Researcher: The target is ribosome-binding factor A from an Actinomycetes bacterium: MARQRNHGNPRQYPRTARINELLREILADELEHLDDDRLQLLTITSVSIDGDLRHAVVFFDSIRGEDGDPEILEAFGELRWRLQGAIGRQARMKHTPELSFEPDPAIRAGERIDSLLSELPIPADDDQS

The starting binder is an antibody Fv: VH: EVQLQQSGAELVKPGASVKLSCTASGFTIKLRSMHWVKQRPEKGLEWIGRIFPPFGIIKYDPKFQDKATITADTSSNTAYLQLSSLTSEDTAVYYCAGIIRTKERYWGQGTTLTVSS VL: DIQMTQSPASLSASVGETVTITCRASGNIYGALAWYQQKQGKSPQLLVYNANNLKDGVPSRFSGSGSGTQYSLKINSLQPEDFGSYYCQHSVLGIWTFGGGTKLEIK

Here is the predicted structure of the unmutated complex.
Amino acid sequence: MARQRNHGNPRQYPRTARINELLREILADELEHLDDDRLQLLTITSVSIDGDLRHAVVFFDSIRGEDGDPEILEAFGELRWRLQGAIGRQARMKHTPELSFEPDPAIRAGERIDSLLSELPIPADDDQS
Amino acid sequence: EVQLQQSGAELVKPGASVKLSCTASGFTIKLRSMHWVKQRPEKGLEWIGRIFPPFGIIKYDPKFQDKATITADTSSNTAYLQLSSLTSEDTAVYYCAGIIRTKERYWGQGTTLTVSS
Amino acid sequence: DIQMTQSPASLSASVGETVTITCRASGNIYGALAWYQQKQGKSPQLLVYNANNLKDGVPSRFSGSGSGTQYSLKINSLQPEDFGSYYCQHSVLGIWTFGGGTKLEIK
Repeated sequence: MARQRNHGNPRQYPRTARINELLREILADELEHLDDDRLQLLTITSVSIDGDLRHAVVFFDSIRGEDGDPEILEAFGELRWRLQGAIGRQARMKHTPELSFEPDPAIRAGERIDSLLSELPIPADDDQS
Repeated sequence: EVQLQQSGAELVKPGASVKLSCTASGFTIKLRSMHWVKQRPEKGLEWIGRIFPPFGIIKYDPKFQDKATITADTSSNTAYLQLSSLTSEDTAVYYCAGIIRTKERYWGQGTTLTVSS
Repeated sequence: DIQMTQSPASLSASVGETVTITCRASGNIYGALAWYQQKQGKSPQLLVYNANNLKDGVPSRFSGSGSGTQYSLKINSLQPEDFGSYYCQHSVLGIWTFGGGTKLEIK
């Protein structure tokens, strides 16, 4: 009876969840101290490290949505070694994971649903107060 | 096909101003940083500055802050470089460059500017 | 403000030789460094990005290496088409800085 499983292996989920949150915090803090205008108003939403702890996907979102992705990915490409260095100094892992960067798929799926709903007629707002 | 097409050669007098253009095709500059680079033979490549149109953010190398004005017109997909108070030191080839991603960098063909009395 | 010091400024070599061009940054650039080749009368062309990644289509005789403040471009077994100018360039915080360039001439 596998009713408690959430479509995955629950043993791996709890173990990596703590590492994922640590990495997210380290990366978010490092980005806050960087003054890169390409990354303004960007949120690191989650990190997903592989079970062997060698690779991690860093998920992000920004108020620019898909239109901002090319510039953000360019900036992350330039900062990858710096961000990996921050992890190496602060996380004390046996191996520093190699990072890759992607727009958050769950947020982008939600934005697509919201966009479809916004195509429905909306009553005009005549309230001038 | 990505392409950056720059305006033609300019011959101008000292003290004048000039406005160079760079028109993109195959991508929109609305979503990209557009850079300007000066090249004189003895000085190599010198970064002038860049514009990031989504936030209207412009950065200059301090050497060019009082010389250059970078603008963009996203409706014509064109970036501009204006150079003021021209002197013989401004004689150079000027390139525009755009980045789609770290491994895909595109340069215009260059515009030769000659400042001569 | 990061300064890039590229050396040598010029280099003469024969076809088949191996050459190395270096760039030193005045501070850590964390591998945010590219190498360009420029033929006379042409715009710069990207060879290497992020210090050690070859752009697609660049011959494997080119290699980039380095970290921190010290970076190199190595060209094994020079071919006639490799002669021209080479520039390193860092890009961080939306700012570009070029090295002074290296003119590679046939001996």

How does it sit on the target?

Modeller: Every structure and binding outcome here is a computed prediction, not a measurement. Numbering is sequential along each chain; binder residues carry VH or VL, and the rest are the target's.

The Fv covers an acidic helix and neighbouring loops. Along the helix, VH Ser33 hydrogen-bonds to Glu71, VH Ile99 rests against Glu74, VL Ser91 hydrogen-bonds to Glu78 and VL Tyr30 lies against Trp81 and Arg82. On the loop side, VH Arg50 forms a salt bridge with Asp37, while VH Phe55 meets Gln40.

Researcher: The first round is VH L31I + VL A32N. The leucine touches Asp67 and the alanine Glu78. What affinity change is expected?

Modeller: A predicted increase, so this becomes the reference, the best design so far, on which further mutations are made. VH Ile31 keeps Asp67 and adds Arg64. VL Asn32 hydrogen-bonds to the backbone of Glu78, and VL Leu93 gains a backbone hydrogen bond with that residue, though VL Tyr30 loses Arg82. The added bonds plausibly help, but neither mutation can be credited separately.

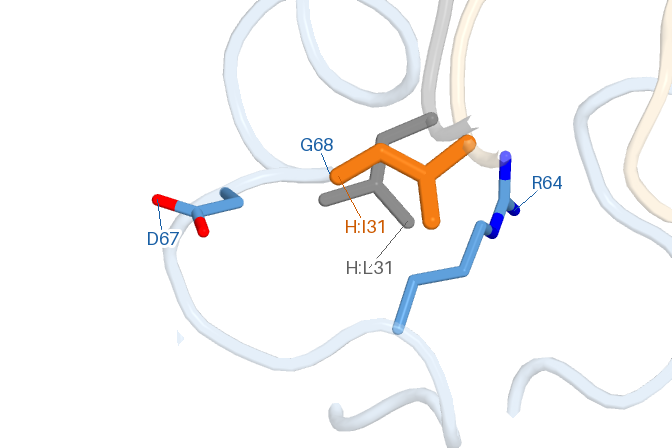
VH L31I near Arg64, Asp67 and Gly68, with the old binder overlaid on the new pose, the old side chain gray, the new orange and target residues blue. Here and below, any dashes link polar atoms that lie close in one sampled model; the text counts only contacts that most of the models share.

Researcher: VH I99R + VL S91Y replaces the isoleucine against Glu74 and the serine bonded to Glu78. True or false: predicted binding is weaker than the reference's.

Modeller: True, far weaker. The variant has no reliable placement on the target, so there are no contacts to show which mutation is responsible.

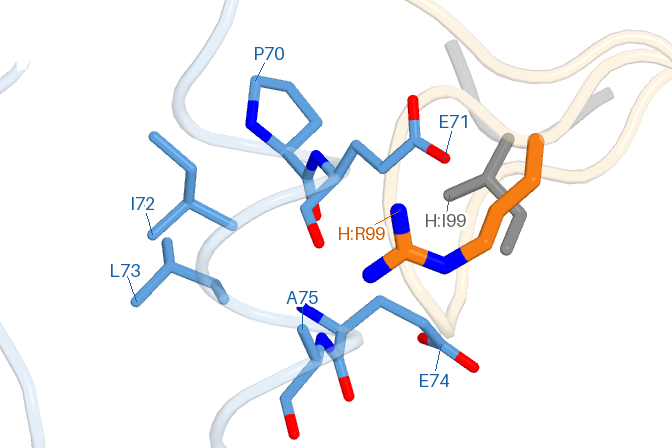
VH I99R overlaid on the earlier pose, beside target residues Pro70 through Ala75.

Researcher: VL S91Y alone replaces that serine partner of Glu78. Is it worse at binding than the reference?

Modeller: Yes, it is predicted to be far worse, again without a dependable pose. This mutation is enough to do the damage, probably because tyrosine's ring cannot fit where serine's small hydroxyl reaches the carboxylate.

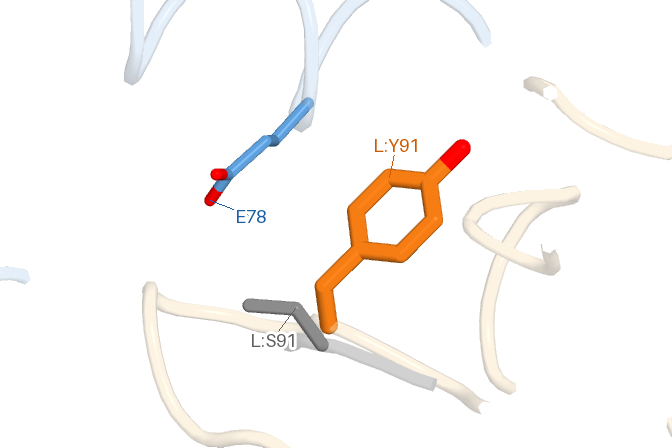
VL S91Y beside the target's Glu78.

Researcher: In the reference, VH Phe52 touches Asp37, Arg38 and Glu71, and VH Phe55 touches Gln40 and Leu41. How should VH F52M + VH F55I rank?

Modeller: Far below the reference in predicted binding. How it would dock is uncertain. Removing both rings may take too much packing surface from the target loop, but the two effects cannot be separated.

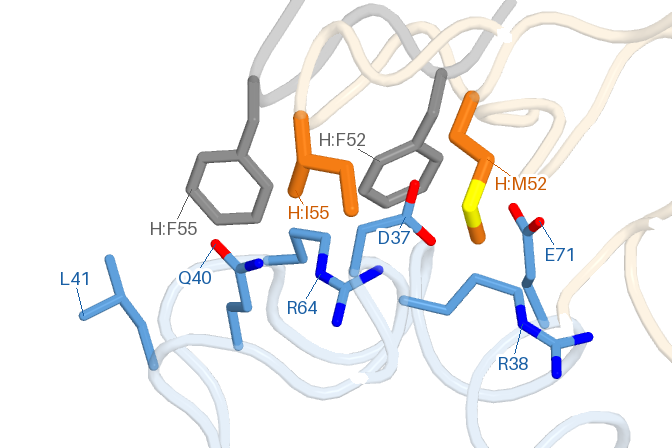
VH F52M + VH F55I overlaid on the earlier pose, with Asp37, Arg38, Gln40, Leu41, Arg64 and Glu71.

Researcher: VL Gly94 only grazes Arg38 and Glu78. Does VL G94D hurt binding?

Modeller: Yes, severely in the prediction, and no clear binding arrangement emerges. The antibody loop may need glycine's small size or backbone freedom, and a carboxylate could also be repelled by this acidic surface.

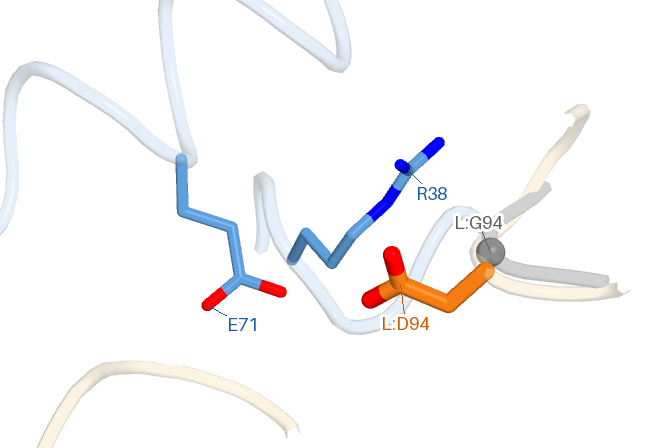
VL G94D overlaid on the earlier pose, near Arg38 and Glu71.

Researcher: VH F55L replaces the ring lying against Gln40 and Leu41. Could you tell me whether it is likely to hurt the interaction?

Modeller: No, it is predicted to help greatly, and this variant becomes the reference. VH Leu55 keeps both contacts and adds Asp37. Meanwhile, VH Ile31 trades its packing against Arg64 for a backbone hydrogen bond. A smaller, branched side chain probably settles against the target loop more snugly than a flat ring.

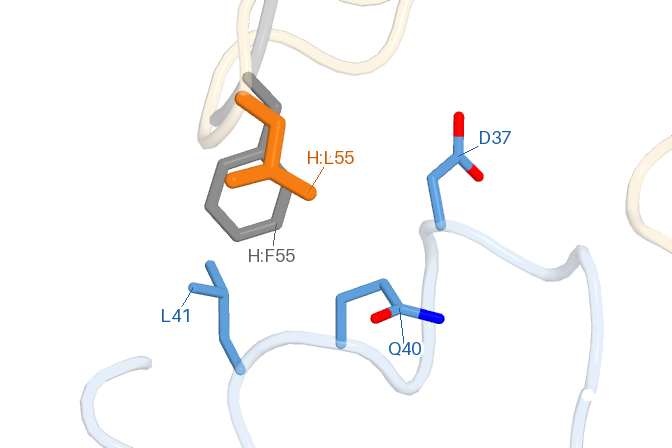
VH F55L with the target's Asp37, Gln40 and Leu41.

Researcher: VH Phe52 now sits against Asp37, Arg38 and Arg64, and VL Tyr30 against Trp81. What is the expected affinity change for VH F52G + VL Y30V?

Modeller: A large predicted decrease. VL Val30 still touches Trp81, but VH Gly52 makes no lasting contact. VH Leu55 loses Asp37 and VH Ile99 loses Glu74, and new contacts, including a salt bridge from VH Arg50 to Glu71, do not compensate. A gap left by the phenylalanine is a plausible cause, though the VL mutation may contribute.

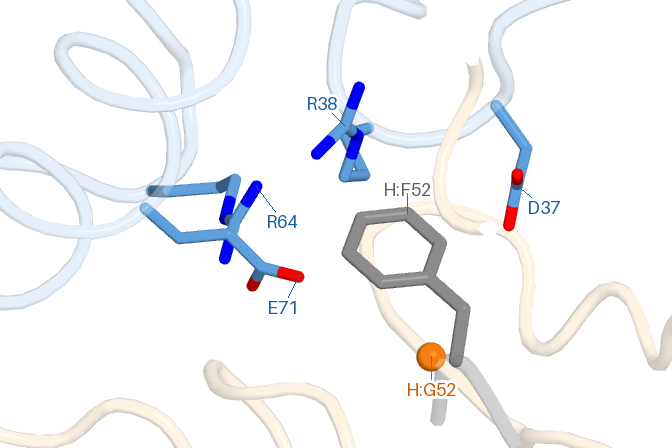
VH F52G with the target's Asp37, Arg38, Arg64 and Glu71.

Researcher: VH Ile57 leans on Asp37. True or false: the VH I57N variant is expected to bind less tightly than the reference.

Modeller: False; predicted binding is roughly equal, and the reference keeps its isoleucine. VH Asn57 hydrogen-bonds to Asp37. That bond seems worth about as much as the packing it replaces, perhaps because polar groups must give up water to pair.

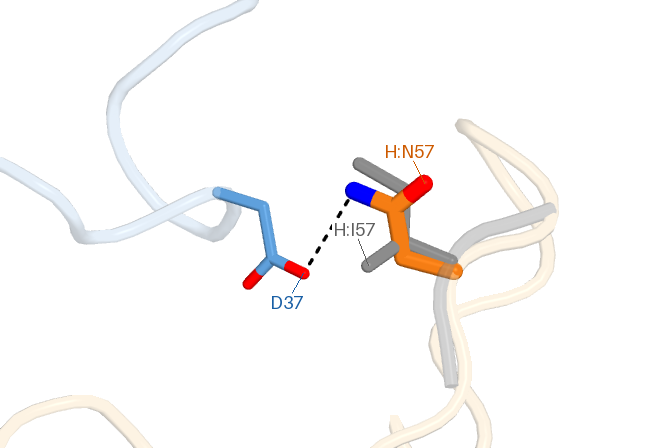
VH I57N beside the target's Asp37.

Researcher: VH Pro54 just brushes Leu41 and Arg64. Is the VH P54L variant a worse binder than the reference?

Modeller: Yes, it is modelled as worse. The leucine only skims Arg64. VH Arg32 gains a salt bridge with Asp67, but VH Phe52 loses Arg38 and VH Leu55 loses Asp37. Proline's rigid backbone probably holds those neighbours in position.

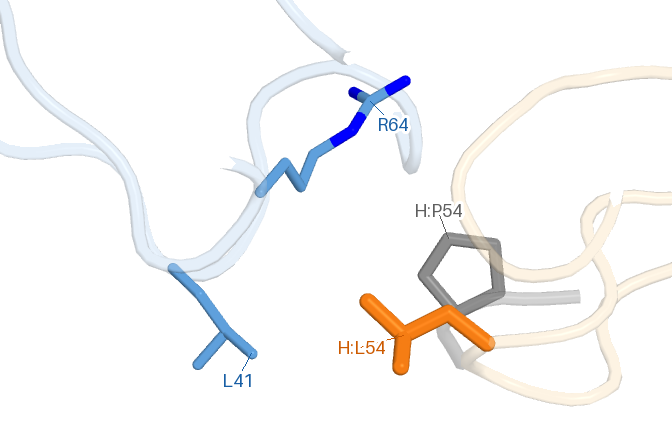
VH P54L with the target's Leu41 and Arg64.

Researcher: VL G94E changes the glycine in faint contact with Arg38 and Glu78. Where does it rank?

Modeller: Far below the reference in computed binding, with no trustworthy pose. The longer acid fares like aspartate, so crowding, backbone strain and charge repulsion all remain possible.

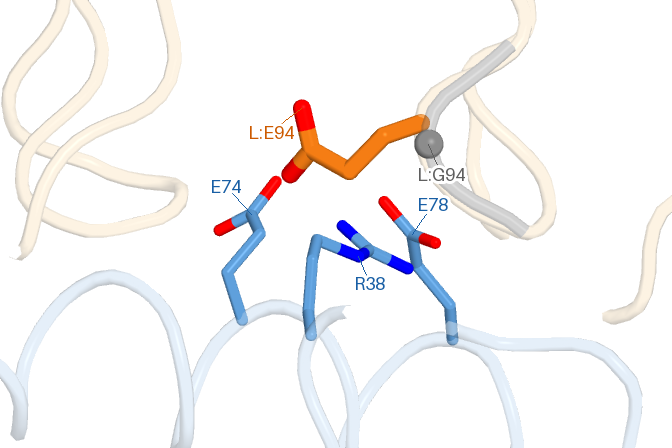
VL G94E overlaid on the earlier pose, near Arg38, Glu74 and Glu78.

Researcher: VH P54L + VL V92G changes the proline that brushes Leu41 and Arg64 and a valine that hardly reaches Glu78. Does it hurt binding?

Modeller: Yes, the predicted loss is large. VH Leu54 grazes Ile63 and Arg64, and VL Gly92 remains marginal at Glu78. VH Thr102 picks up Pro70, but VH Phe52 again loses Arg38 and VH Leu55 loses Asp37. Since VH P54L alone costs less, the glycine probably adds harm, though the contacts do not show why.

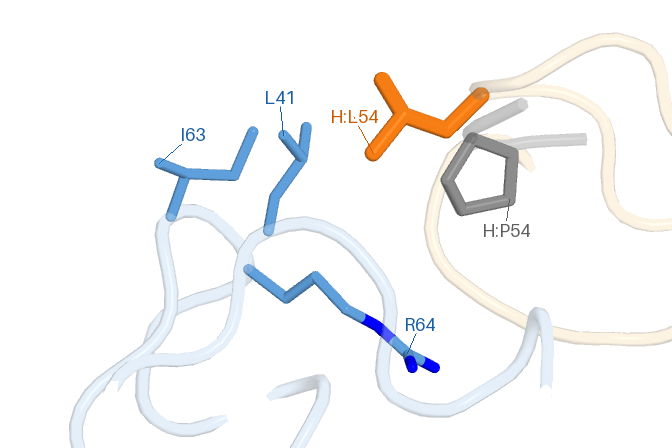
VH P54L with the target's Leu41, Ile63 and Arg64.

Researcher: VH Arg32 hydrogen-bonds to the backbone of Asp67. Could you say whether VH R32D is likely to hurt the interaction?

Modeller: Yes, it is expected to hurt badly. VH Asp32 forms a salt bridge with Arg64 but also presses close to the negative Glu71. VH Ile31 loses its hold on Arg64 and Asp67, and VH Leu55 loses Asp37. Repulsion and the lost contacts apparently outweigh the new charge pair.

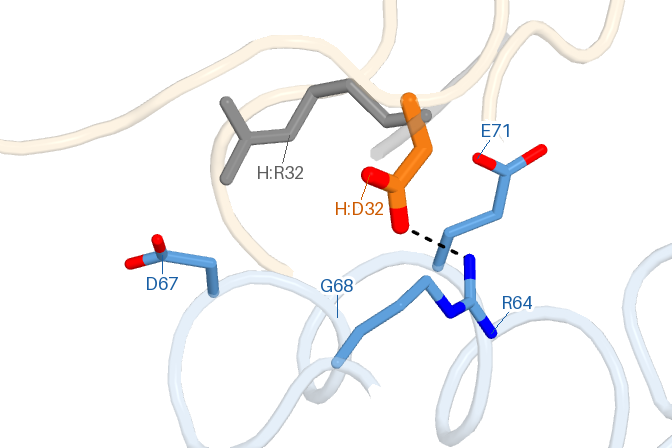
VH R32D with the target's Arg64, Asp67, Gly68 and Glu71.

Researcher: VH I57N + VH I99R replaces one isoleucine on Asp37 and another now on Pro70 and Glu74. What change in affinity is expected?

Modeller: A steep predicted decrease, with the binding geometry unresolved. VH I57N alone is about neutral, so suspicion falls on the arginine. Its charge looks suited to an acidic helix, but it may be too long and polar for the space isoleucine fills.

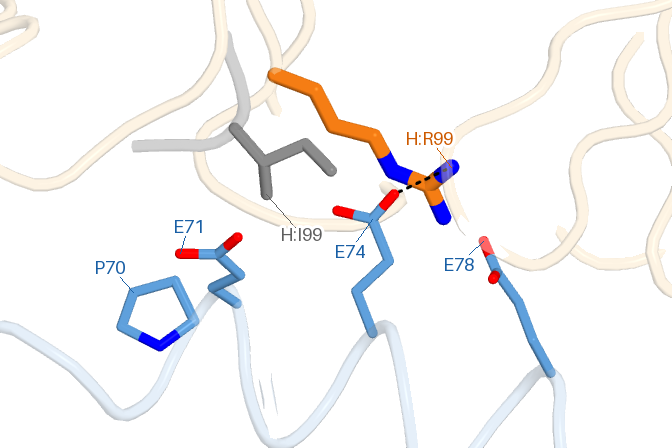
VH I99R with the target's Pro70, Glu71, Glu74 and Glu78.

Researcher: VH R32Y + VH P54L replaces the arginine bonded to Asp67's backbone and the proline lightly touching Leu41 and Arg64. True or false: modelled binding is weaker than the reference's.

Modeller: True, it is predicted to be much weaker, and no convincing pose is available to explain it. The drop exceeds that for VH P54L alone, suggesting that tyrosine is a poor substitute for a positive side chain among these acids.

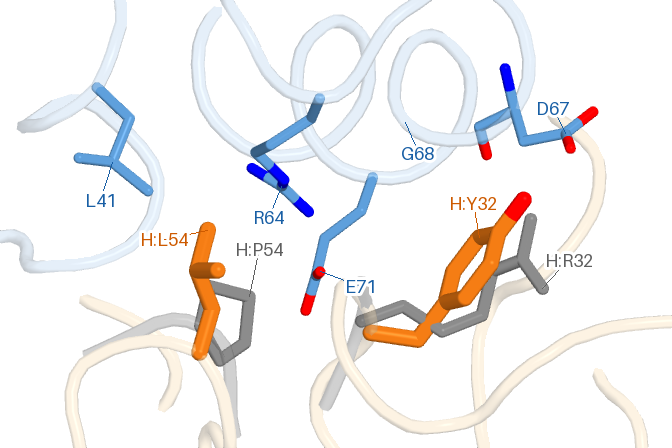
VH R32Y + VH P54L overlaid on the earlier pose, with Leu41, Arg64, Asp67, Gly68 and Glu71.

Researcher: VH Leu55 nestles against Asp37, Gln40 and Leu41. Is the VH L55Y variant worse at binding than the reference?

Modeller: Yes, far worse by prediction. VH Tyr55 retains Gln40 and Leu41 but misses Asp37, as phenylalanine does. With both aromatics trailing leucine, shape seems to matter more here than bulk.

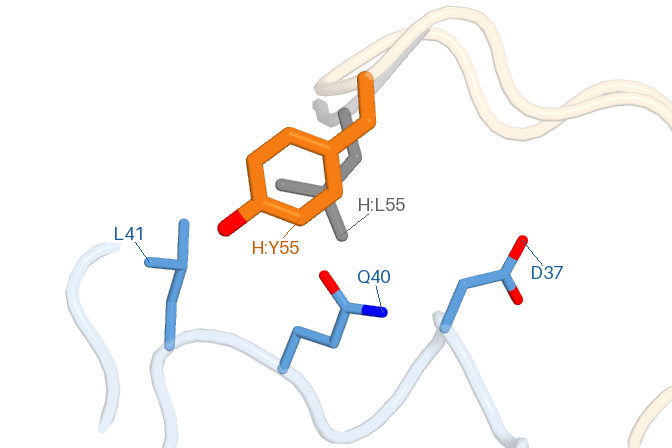
VH L55Y with the target's Asp37, Gln40 and Leu41.

Researcher: VH I99R + VL V92G changes the isoleucine against Pro70 and Glu74 and the valine at the fringe of Glu78. How should it be ranked?

Modeller: Far below the reference in predicted binding, with too uncertain a placement to read contacts. Every variant carrying VH Arg99 fares this way, which points to the arginine, although it never appears alone and VL V92G is also suspect.

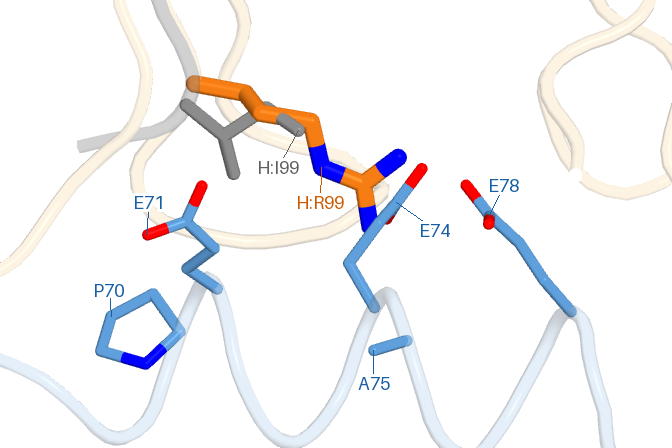
VH I99R overlaid on the earlier pose, with Pro70, Glu71, Glu74, Ala75 and Glu78.

Researcher: Which design is best overall?

Modeller: The one carrying VH L31I + VH F55L + VL A32N. It is predicted to bind far better than the starting design, with moderate confidence in the modelled interface. Its sequence is: VH: EVQLQQSGAELVKPGASVKLSCTASGFTIKIRSMHWVKQRPEKGLEWIGRIFPPLGIIKYDPKFQDKATITADTSSNTAYLQLSSLTSEDTAVYYCAGIIRTKERYWGQGTTLTVSS VL: DIQMTQSPASLSASVGETVTITCRASGNIYGNLAWYQQKQGKSPQLLVYNANNLKDGVPSRFSGSGSGTQYSLKINSLQPEDFGSYYCQHSVLGIWTFGGGTKLEIK

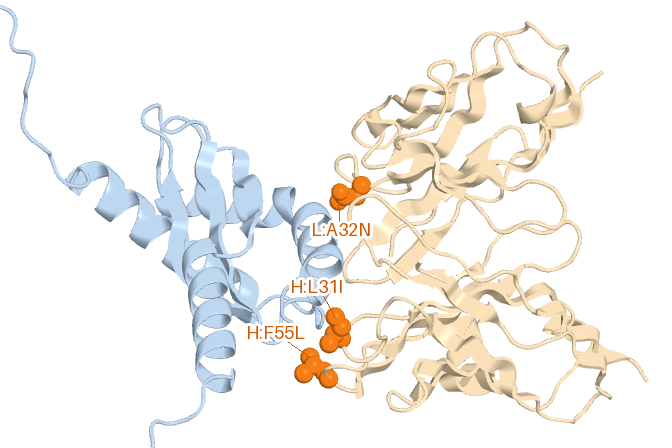
The whole final complex, with the target pale blue, the binder pale orange and side chains that differ from the start as orange spheres.

Researcher: What does this target want from a binder?

Modeller: The predictions favor close hydrophobic packing on the loop from Asp37 to Leu41: leucine rather than an aromatic at VH 55, and probably a ring at VH 52, with VH Pro54 supporting both. VH Arg50 pairs with Asp37, and VH 57 accepts isoleucine or asparagine.

Along the helix, the favored design uses small hydrogen-bonding residues, with VH Ser33 at Glu71 and VL Asn32 and VL Ser91 at Glu78. VH Arg32 bonds to Asp67's backbone and VH Arg105 pairs with Glu74. Around them, VH Ile31 packs against Asp67, VH Ile99 against Pro70 and Glu74, VL Leu93 against Asp36 and Leu79, and VL Tyr30 against Trp81. Several of these positions are never varied, so their roles rest on modelled contacts alone.

The predictions disfavor acids at VH 32 or VL 94, a bulky ring at VL 91 and leucine at VH 54, and probably also arginine at VH 99 and glycine at VL 92. They favor keeping VH Pro54 and VL Gly94, which hardly touch the target but may shape the loops that do.